# Mutational analysis of a nanobody designed against an antibiotic biosynthesis monooxygenase

The target was an antibiotic biosynthesis monooxygenase from Gammaproteobacteria.

Target sequence: MLGIVAVLQAQAGKGDALAAEMNKIAAEVRKEEGNHAYNVHQSLDDKDVVMIYEQYTDQAALEAHRENMKGLGGGLKDLLAGRPDVKLFQLAQ

Starting nanobody, numbered sequentially along the chain: EVQLVESGGGLVQAGESLRLSCAASGSLSDAIELGWYRQPPGKQREGVAAIKLDGSTKYAESVKGRFAISKANAKNTVYLQMNSLRPEDTAVYYCKVRGYLDDYWGQGTQVTVSS

Predicted starting complex, target first:
Amino acid sequence: MLGIVAVLQAQAGKGDALAAEMNKIAAEVRKEEGNHAYNVHQSLDDKDVVMIYEQYTDQAALEAHRENMKGLGGGLKDLLAGRPDVKLFQLAQ
Amino acid sequence: EVQLVESGGGLVQAGESLRLSCAASGSLSDAIELGWYRQPPGKQREGVAAIKLDGSTKYAESVKGRFAISKANAKNTVYLQMNSLRPEDTAVYYCKVRGYLDDYWGQGTQVTVSS
């Protein structure tokens, strides 16, 4: 089980719009067979900072997610201030 | 933005060894797969070796037993050890990182194996 923490910086004042767009994307991502979580969070200190927690079965599920995102992410360019910070984790059990 | 820089290429004789290095200028924290590709003269770019997310490796049939891919996470560096080099191994060698967000390619390093 792979875990992902993605931290997104919205353009100034666009944090609510970014969170809304990510929730629309989340609904589509949850349809992926290998997705087990896609949870959108807004920072308590800065509403323009959005964090996504994601879970995938394995590398193949993550590759399928990458392919699916090609059709979903088109509206994010005008909302993001820069490149998301992404970290990958293995479930520790 | 992550930039990949290959080094260690050059001119060698058949049967000799080379070690290629690929240094990343930024974090590889989103890396799903790390690999080496090559483009022989007049041919299409082809896969050589890769490290998957689970740490397992894969190789092109033509290099199995002669080439070894490895990584040093603390140095953000990927290596390709090339032993028993043959003239047909002559190519531009490219480092590739498949990330969660994007794919990254190096600029390439020339390896020439003379008989």

All structures and binding outcomes below were computed, and none was measured.

Trial 1. Y100N+L101G, made in CDR3 of the starting template, was predicted to be strongly deleterious. Y100 had packed against target I4, L62, H65 and V86 and hydrogen-bonded to E54 and H65, while L101 lay against target R83, P84 and V86. The variant could not be placed reliably, plausibly because so much hydrophobic surface was removed.

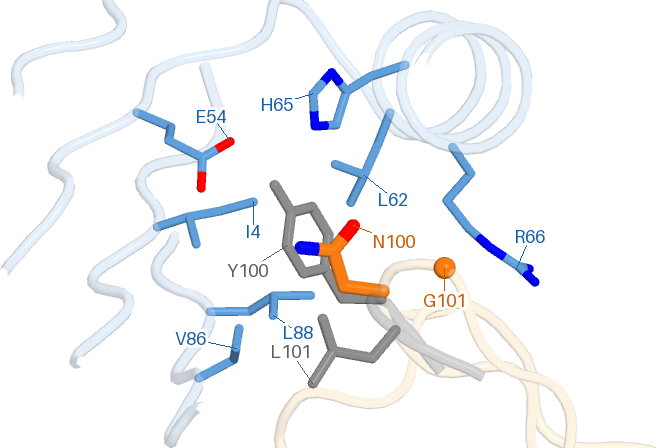
Y100N+L101G on the template's pose near target I4, E54 and H65, with old side chains gray, new ones orange and target residues blue. Dashes in these pictures mark polar contacts in a single prediction; a bond that most other predictions lack is treated as absent in the text.

Trial 2. K52P+L53F in CDR2 underperformed in silico. P52 packed against target Q59, and F53 kept leucine's contacts with target L2, Q59 and L88. However, the backbone hydrogen bond from position 53 to Q59 disappeared, as did that between binder S29 and target L88. Proline or the bulkier ring may have displaced the loop.

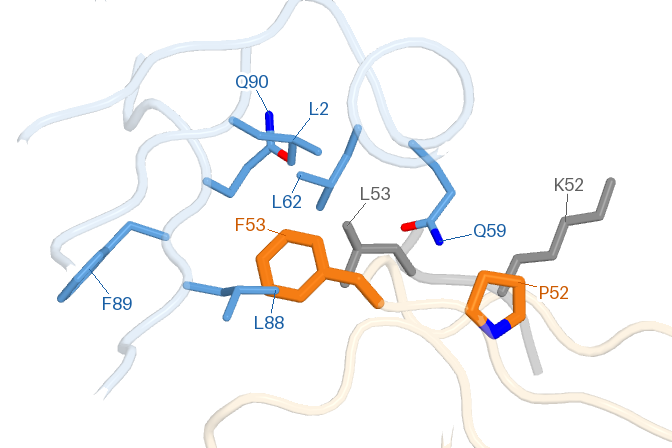
K52P+L53F near target L2, Q59 and L88.

Trial 3. With Y100S+L101W, computed binding went down. S100 still touched target I4 and L62 but lost tyrosine's hydrogen bonds. W101 reached target A6, L8 and I52 and took over the bond to E54, yet these gains apparently did not compensate.

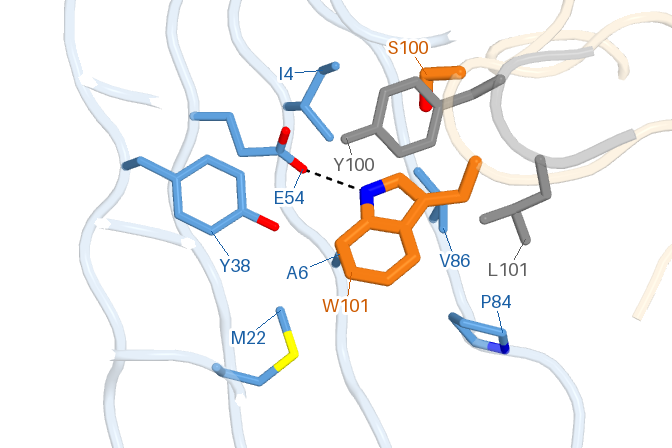
Y100S+L101W near target I4, A6, E54 and V86.

Trial 4. L101Q+Y104H gave a poorer predicted binder. Polar Q101 only grazed target R66 and P84, giving up leucine's packing on R83, P84 and V86. The shorter H104 lost tyrosine's hydrogen bond to target R83, so either mutation could have contributed.

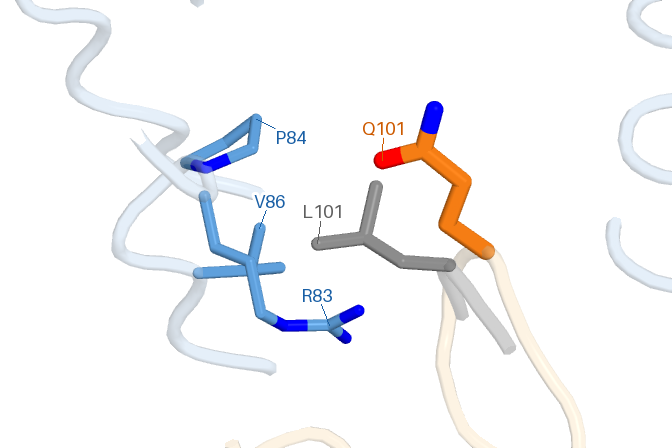
L101Q near target R83, P84 and V86.

Trial 5. Computed binding fell sharply with L53Y+Y100P. No dependable binding geometry emerged. Proline could supply neither Y100's reach nor its hydroxyl, and tyrosine may have crowded the site that L53 occupied beside target L2 and L88.

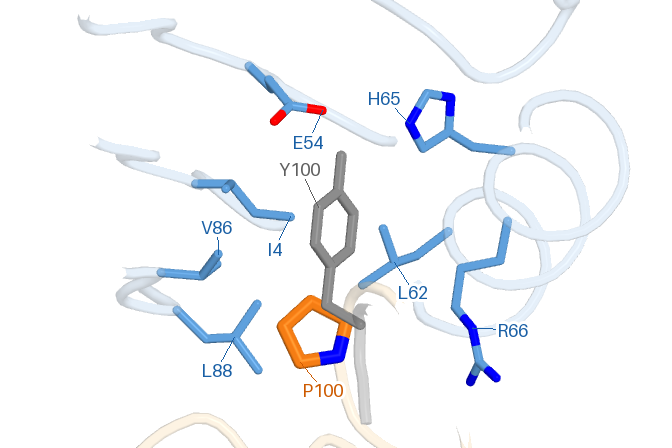
Y100P with target I4, E54, L62 and H65.

Trial 6. I32V+L53V underperformed by a wide margin in silico. In CDR1, V32 kept target Q59 and L62 but lost R66, while V53 kept Q59 but lost L2 and L88. Each side chain was one carbon smaller, suggesting that the pair left the interface underfilled.

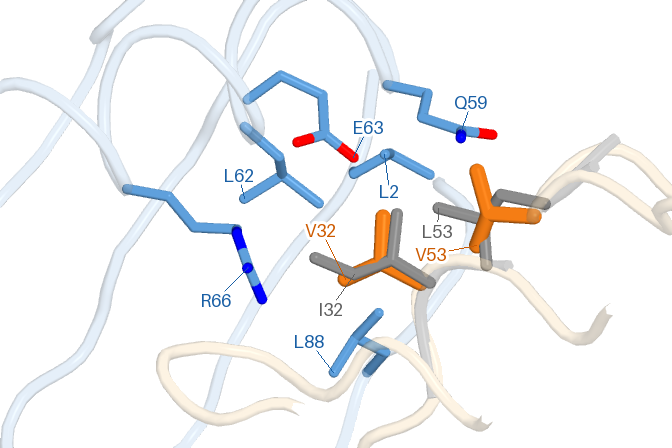
I32V+L53V near target L2, Q59, L62 and L88.

Trial 7. R98Y+D102E in CDR3 was predicted to be beneficial and became the template. R98 had formed a salt bridge with target E63 but sat close to the positive target R66. Y98 packed against both, and E102 preserved the salt bridge to target R83. Relief of charge repulsion may have helped, although the mutations were not tested separately.

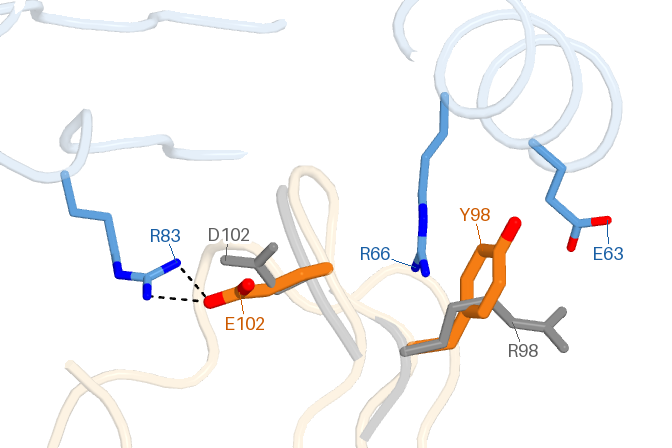
R98Y+D102E with target E63, R66 and R83.

Trial 8. D30G+Y98R was a much poorer predicted binder. Arginine restored both the bridge to target E63 and the like-charge approach to R66. G30 lost aspartate's packing on target V86, and binder S29 lost its backbone bond to target L88, so the decline could not be assigned to arginine alone.

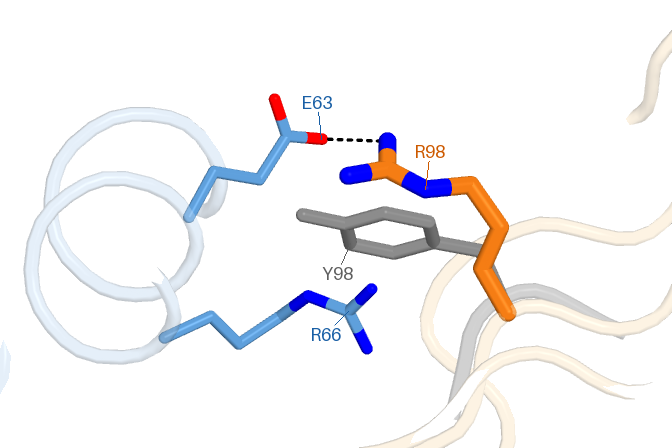
Y98R beside target E63 and R66.

Trial 9. D103Q+Y104I, at the end of CDR3, was predicted to be highly deleterious. The model found no convincing complex. Neutral glutamine could not reproduce D103's salt bridge with target R66, a plausible cause given that Y104 made only marginal contact with target R83 in this template.

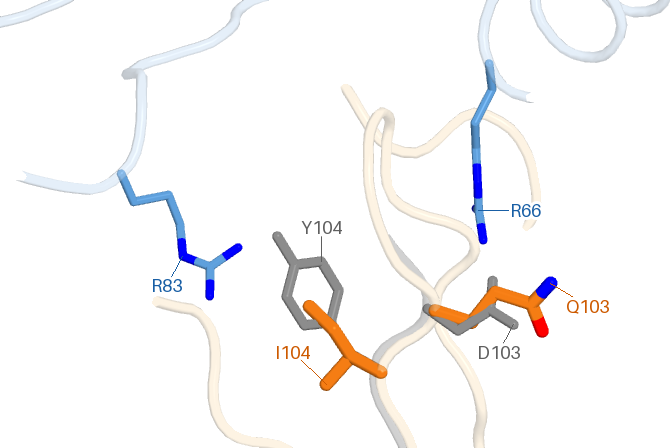
D103Q+Y104I on the template's pose, with target R66 and R83.

Trial 10. D30Y+Y100W drove computed binding far down. Y30 still packed on target V86. W100 kept the hydrogen bond to target E54 but lay toward A6, L8 and P84, leaving I4, L62 and H65. The larger ring apparently did not fit tyrosine's site.

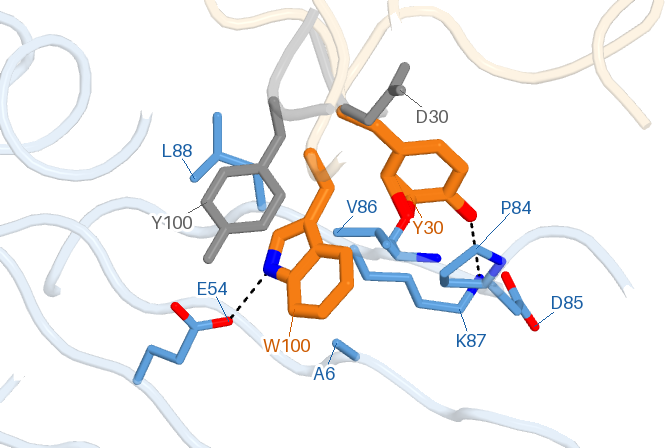
D30Y+Y100W near target A6, E54, P84 and V86.

Trial 11. The S29F+Y100I variant underperformed the template in silico. F29 retained packing on target K87 and the backbone bond to L88, but lacked serine's hydroxyl for bonding to the V86 backbone. I100 packed on target I4, V86 and L88 with no bonds to E54 or H65. Both positions had traded polar contacts for hydrophobic character.

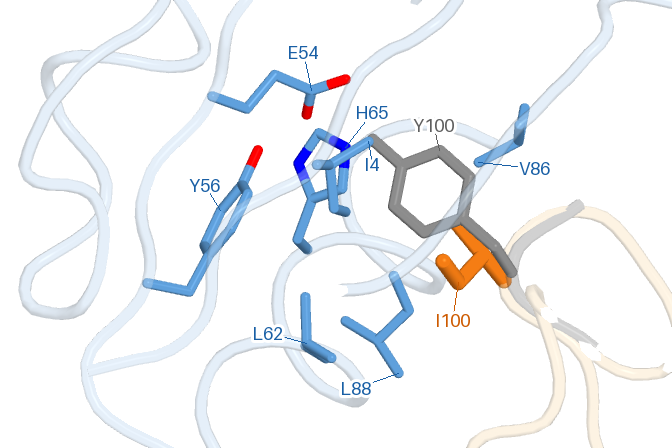
Y100I near target I4, E54, H65 and V86.

Trial 12. A much poorer predicted binder resulted from S29R+D103Q. Its position on the target was uncertain. The charge that paired with target R66 was again removed, and a long, positive arginine was probably ill suited to serine's place beside target K87.

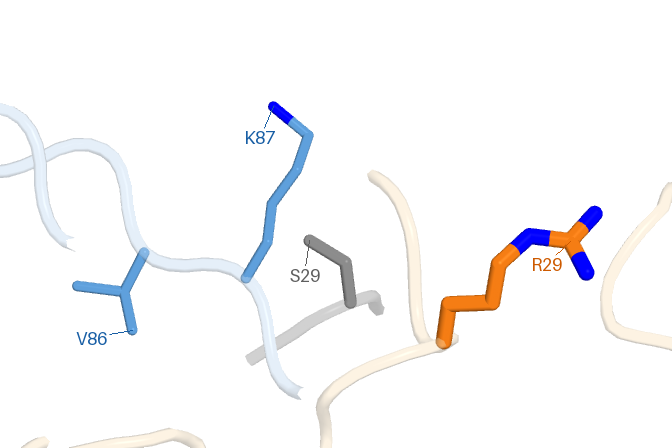
S29R on the template's pose, with target V86 and K87.

Trial 13. L53P+Y98R was predicted to be strongly deleterious. P53 scarcely reached target Q59 and lost L88. Proline has no backbone NH, which may explain why the hydrogen bond to Q59 also went. R98 again bridged to target E63 at the price of approaching R66.

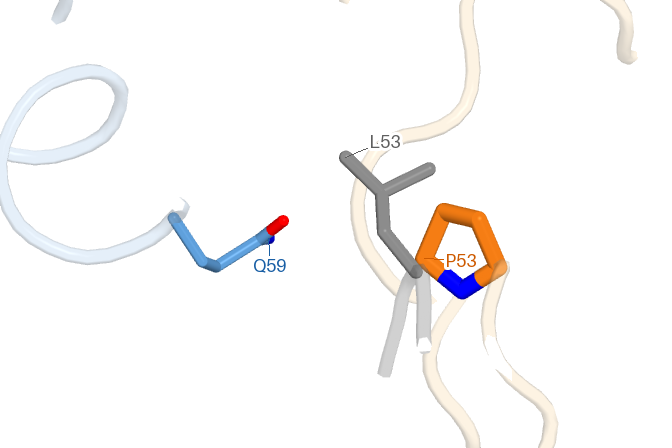
L53P beside target Q59, with the template laid onto the new pose.

Trial 14. Computed binding dropped steeply for Y100I+D103Y. I100 touched target I4 and L88 and made a backbone bond to R66, but lost the bonds to E54 and H65. Y103 packed on target R66, which seemed a poor substitute for a salt bridge.

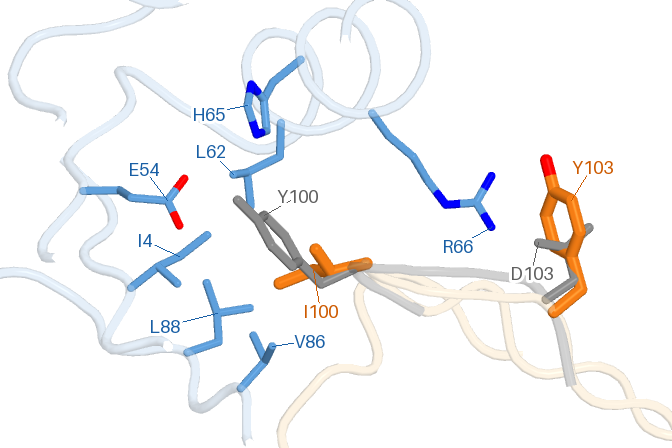
Y100I+D103Y near target I4, E54, H65 and R66.

Trial 15. K52G+D103E markedly underperformed in silico. G52 gave up most of lysine's contact with target Q59, and the longer E103 paired with target K70 instead of R66. Binder S29 also lost its bonds to the target strand. Keeping the negative charge was thus insufficient in this combination.

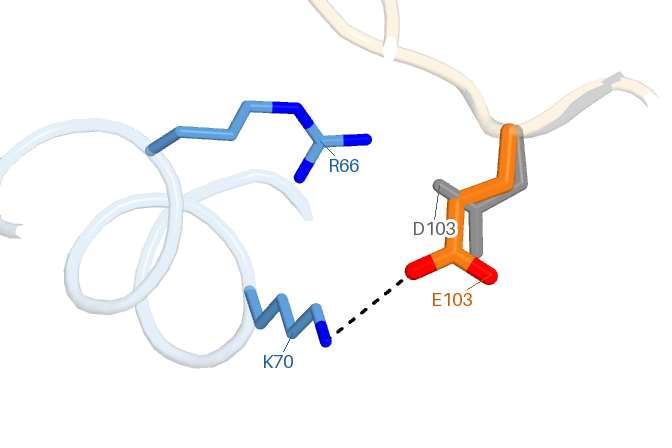
D103E with target R66 and K70, the template laid onto the new pose.

Trial 16. K52S+Y98E produced a far poorer predicted binder. E98 gained a salt bridge with target R66 but no longer packed on E63, and S52 made little contact with target Q59. The nanobody shifted, and binder S29 and D30 lost their hold on target V86, which may have outweighed the new bridge.

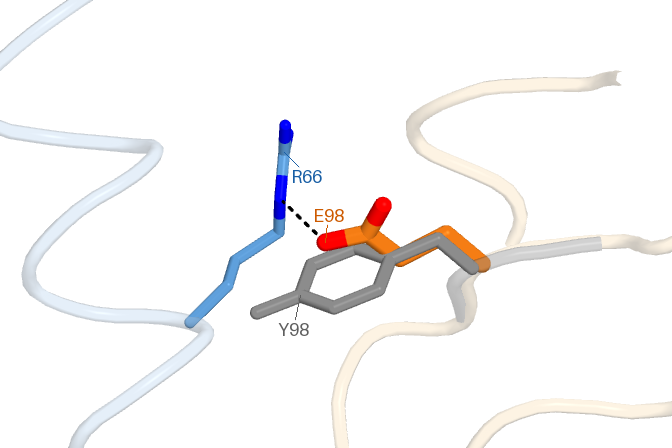
Y98E beside target R66, with the template laid onto the new pose.

Trial 17. With S29T+L53I, computed binding went up, and the variant became the template. T29 kept all of serine's contacts with target V86, K87 and L88. I53 kept the packing and backbone bond at target Q59 and touched L2 in place of L88. These β-branched residues may have fitted more snugly, but the contacts did not clearly explain the gain.

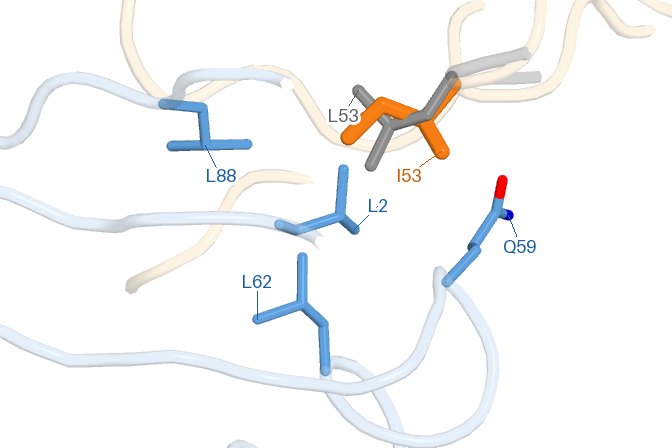
L53I near target L2, Q59 and L88.

Trial 18. I53R+G99A was predicted to be severely deleterious. R53 touched target L88 but lost L2 and Q59, including the backbone bond. A99 retained glycine's backbone bond to target R66. The contacts pointed to a charged residue in a largely nonpolar site, though strain from alanine was not excluded.

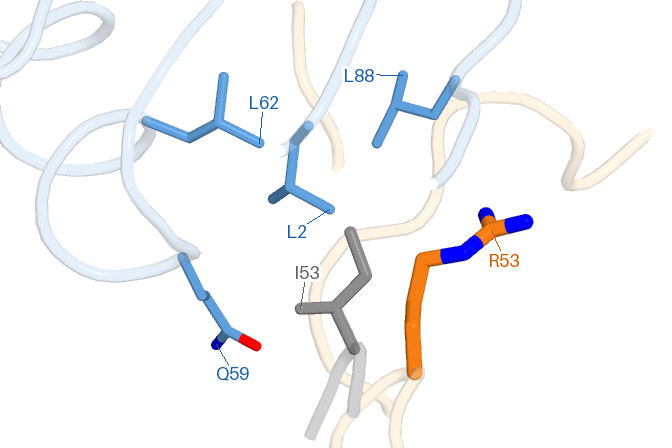
I53R near target L2, Q59 and L88.

The best design came from trial 17 and carried S29T+L53I+R98Y+D102E. It outperformed the starting nanobody in silico, and its interface was modelled with confidence.

Final sequence: EVQLVESGGGLVQAGESLRLSCAASGSLTDAIELGWYRQPPGKQREGVAAIKIDGSTKYAESVKGRFAISKANAKNTVYLQMNSLRPEDTAVYYCKVYGYLEDYWGQGTQVTVSS

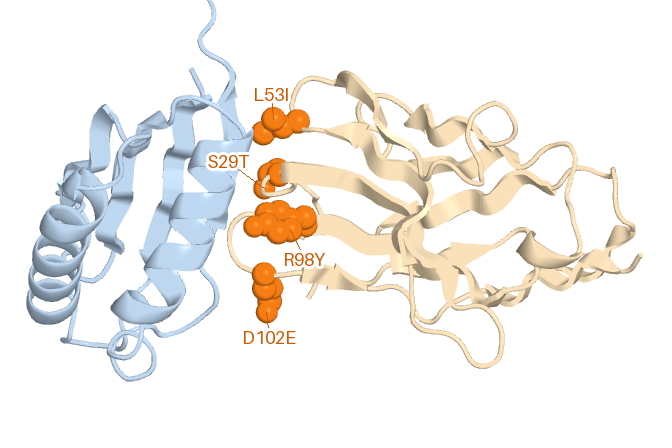
The final complex, with the target pale blue, the binder pale orange and the mutated side chains as orange spheres.

Because mutations came in pairs, preferences at single positions remain inferences. The predictions favored tyrosine at binder position 100, packing on target I4, L62, H65 and V86 while hydrogen-bonding to E54 and H65; every variant replacing it fared worse. Beside it, they favored leucine at 101 against target P84 and V86. The target's arginines were best matched by D103 at R66 and by an acidic residue at 102, together with Y104, at R83. Neutral, aromatic Y98 suited the oppositely charged target pair E63 and R66.

In CDR1 and CDR2, the predictions favored a small hydroxyl residue at 29 and retention of D30 along target strand V86–L88, with I32, K52 and isoleucine or leucine at 53 around target Q59. They argued against proline in the contact loops, undersized hydrophobic residues at 32 and 53, aromatic or charged residues at 53, and mutations that break the pairing of binder D103 with target R66.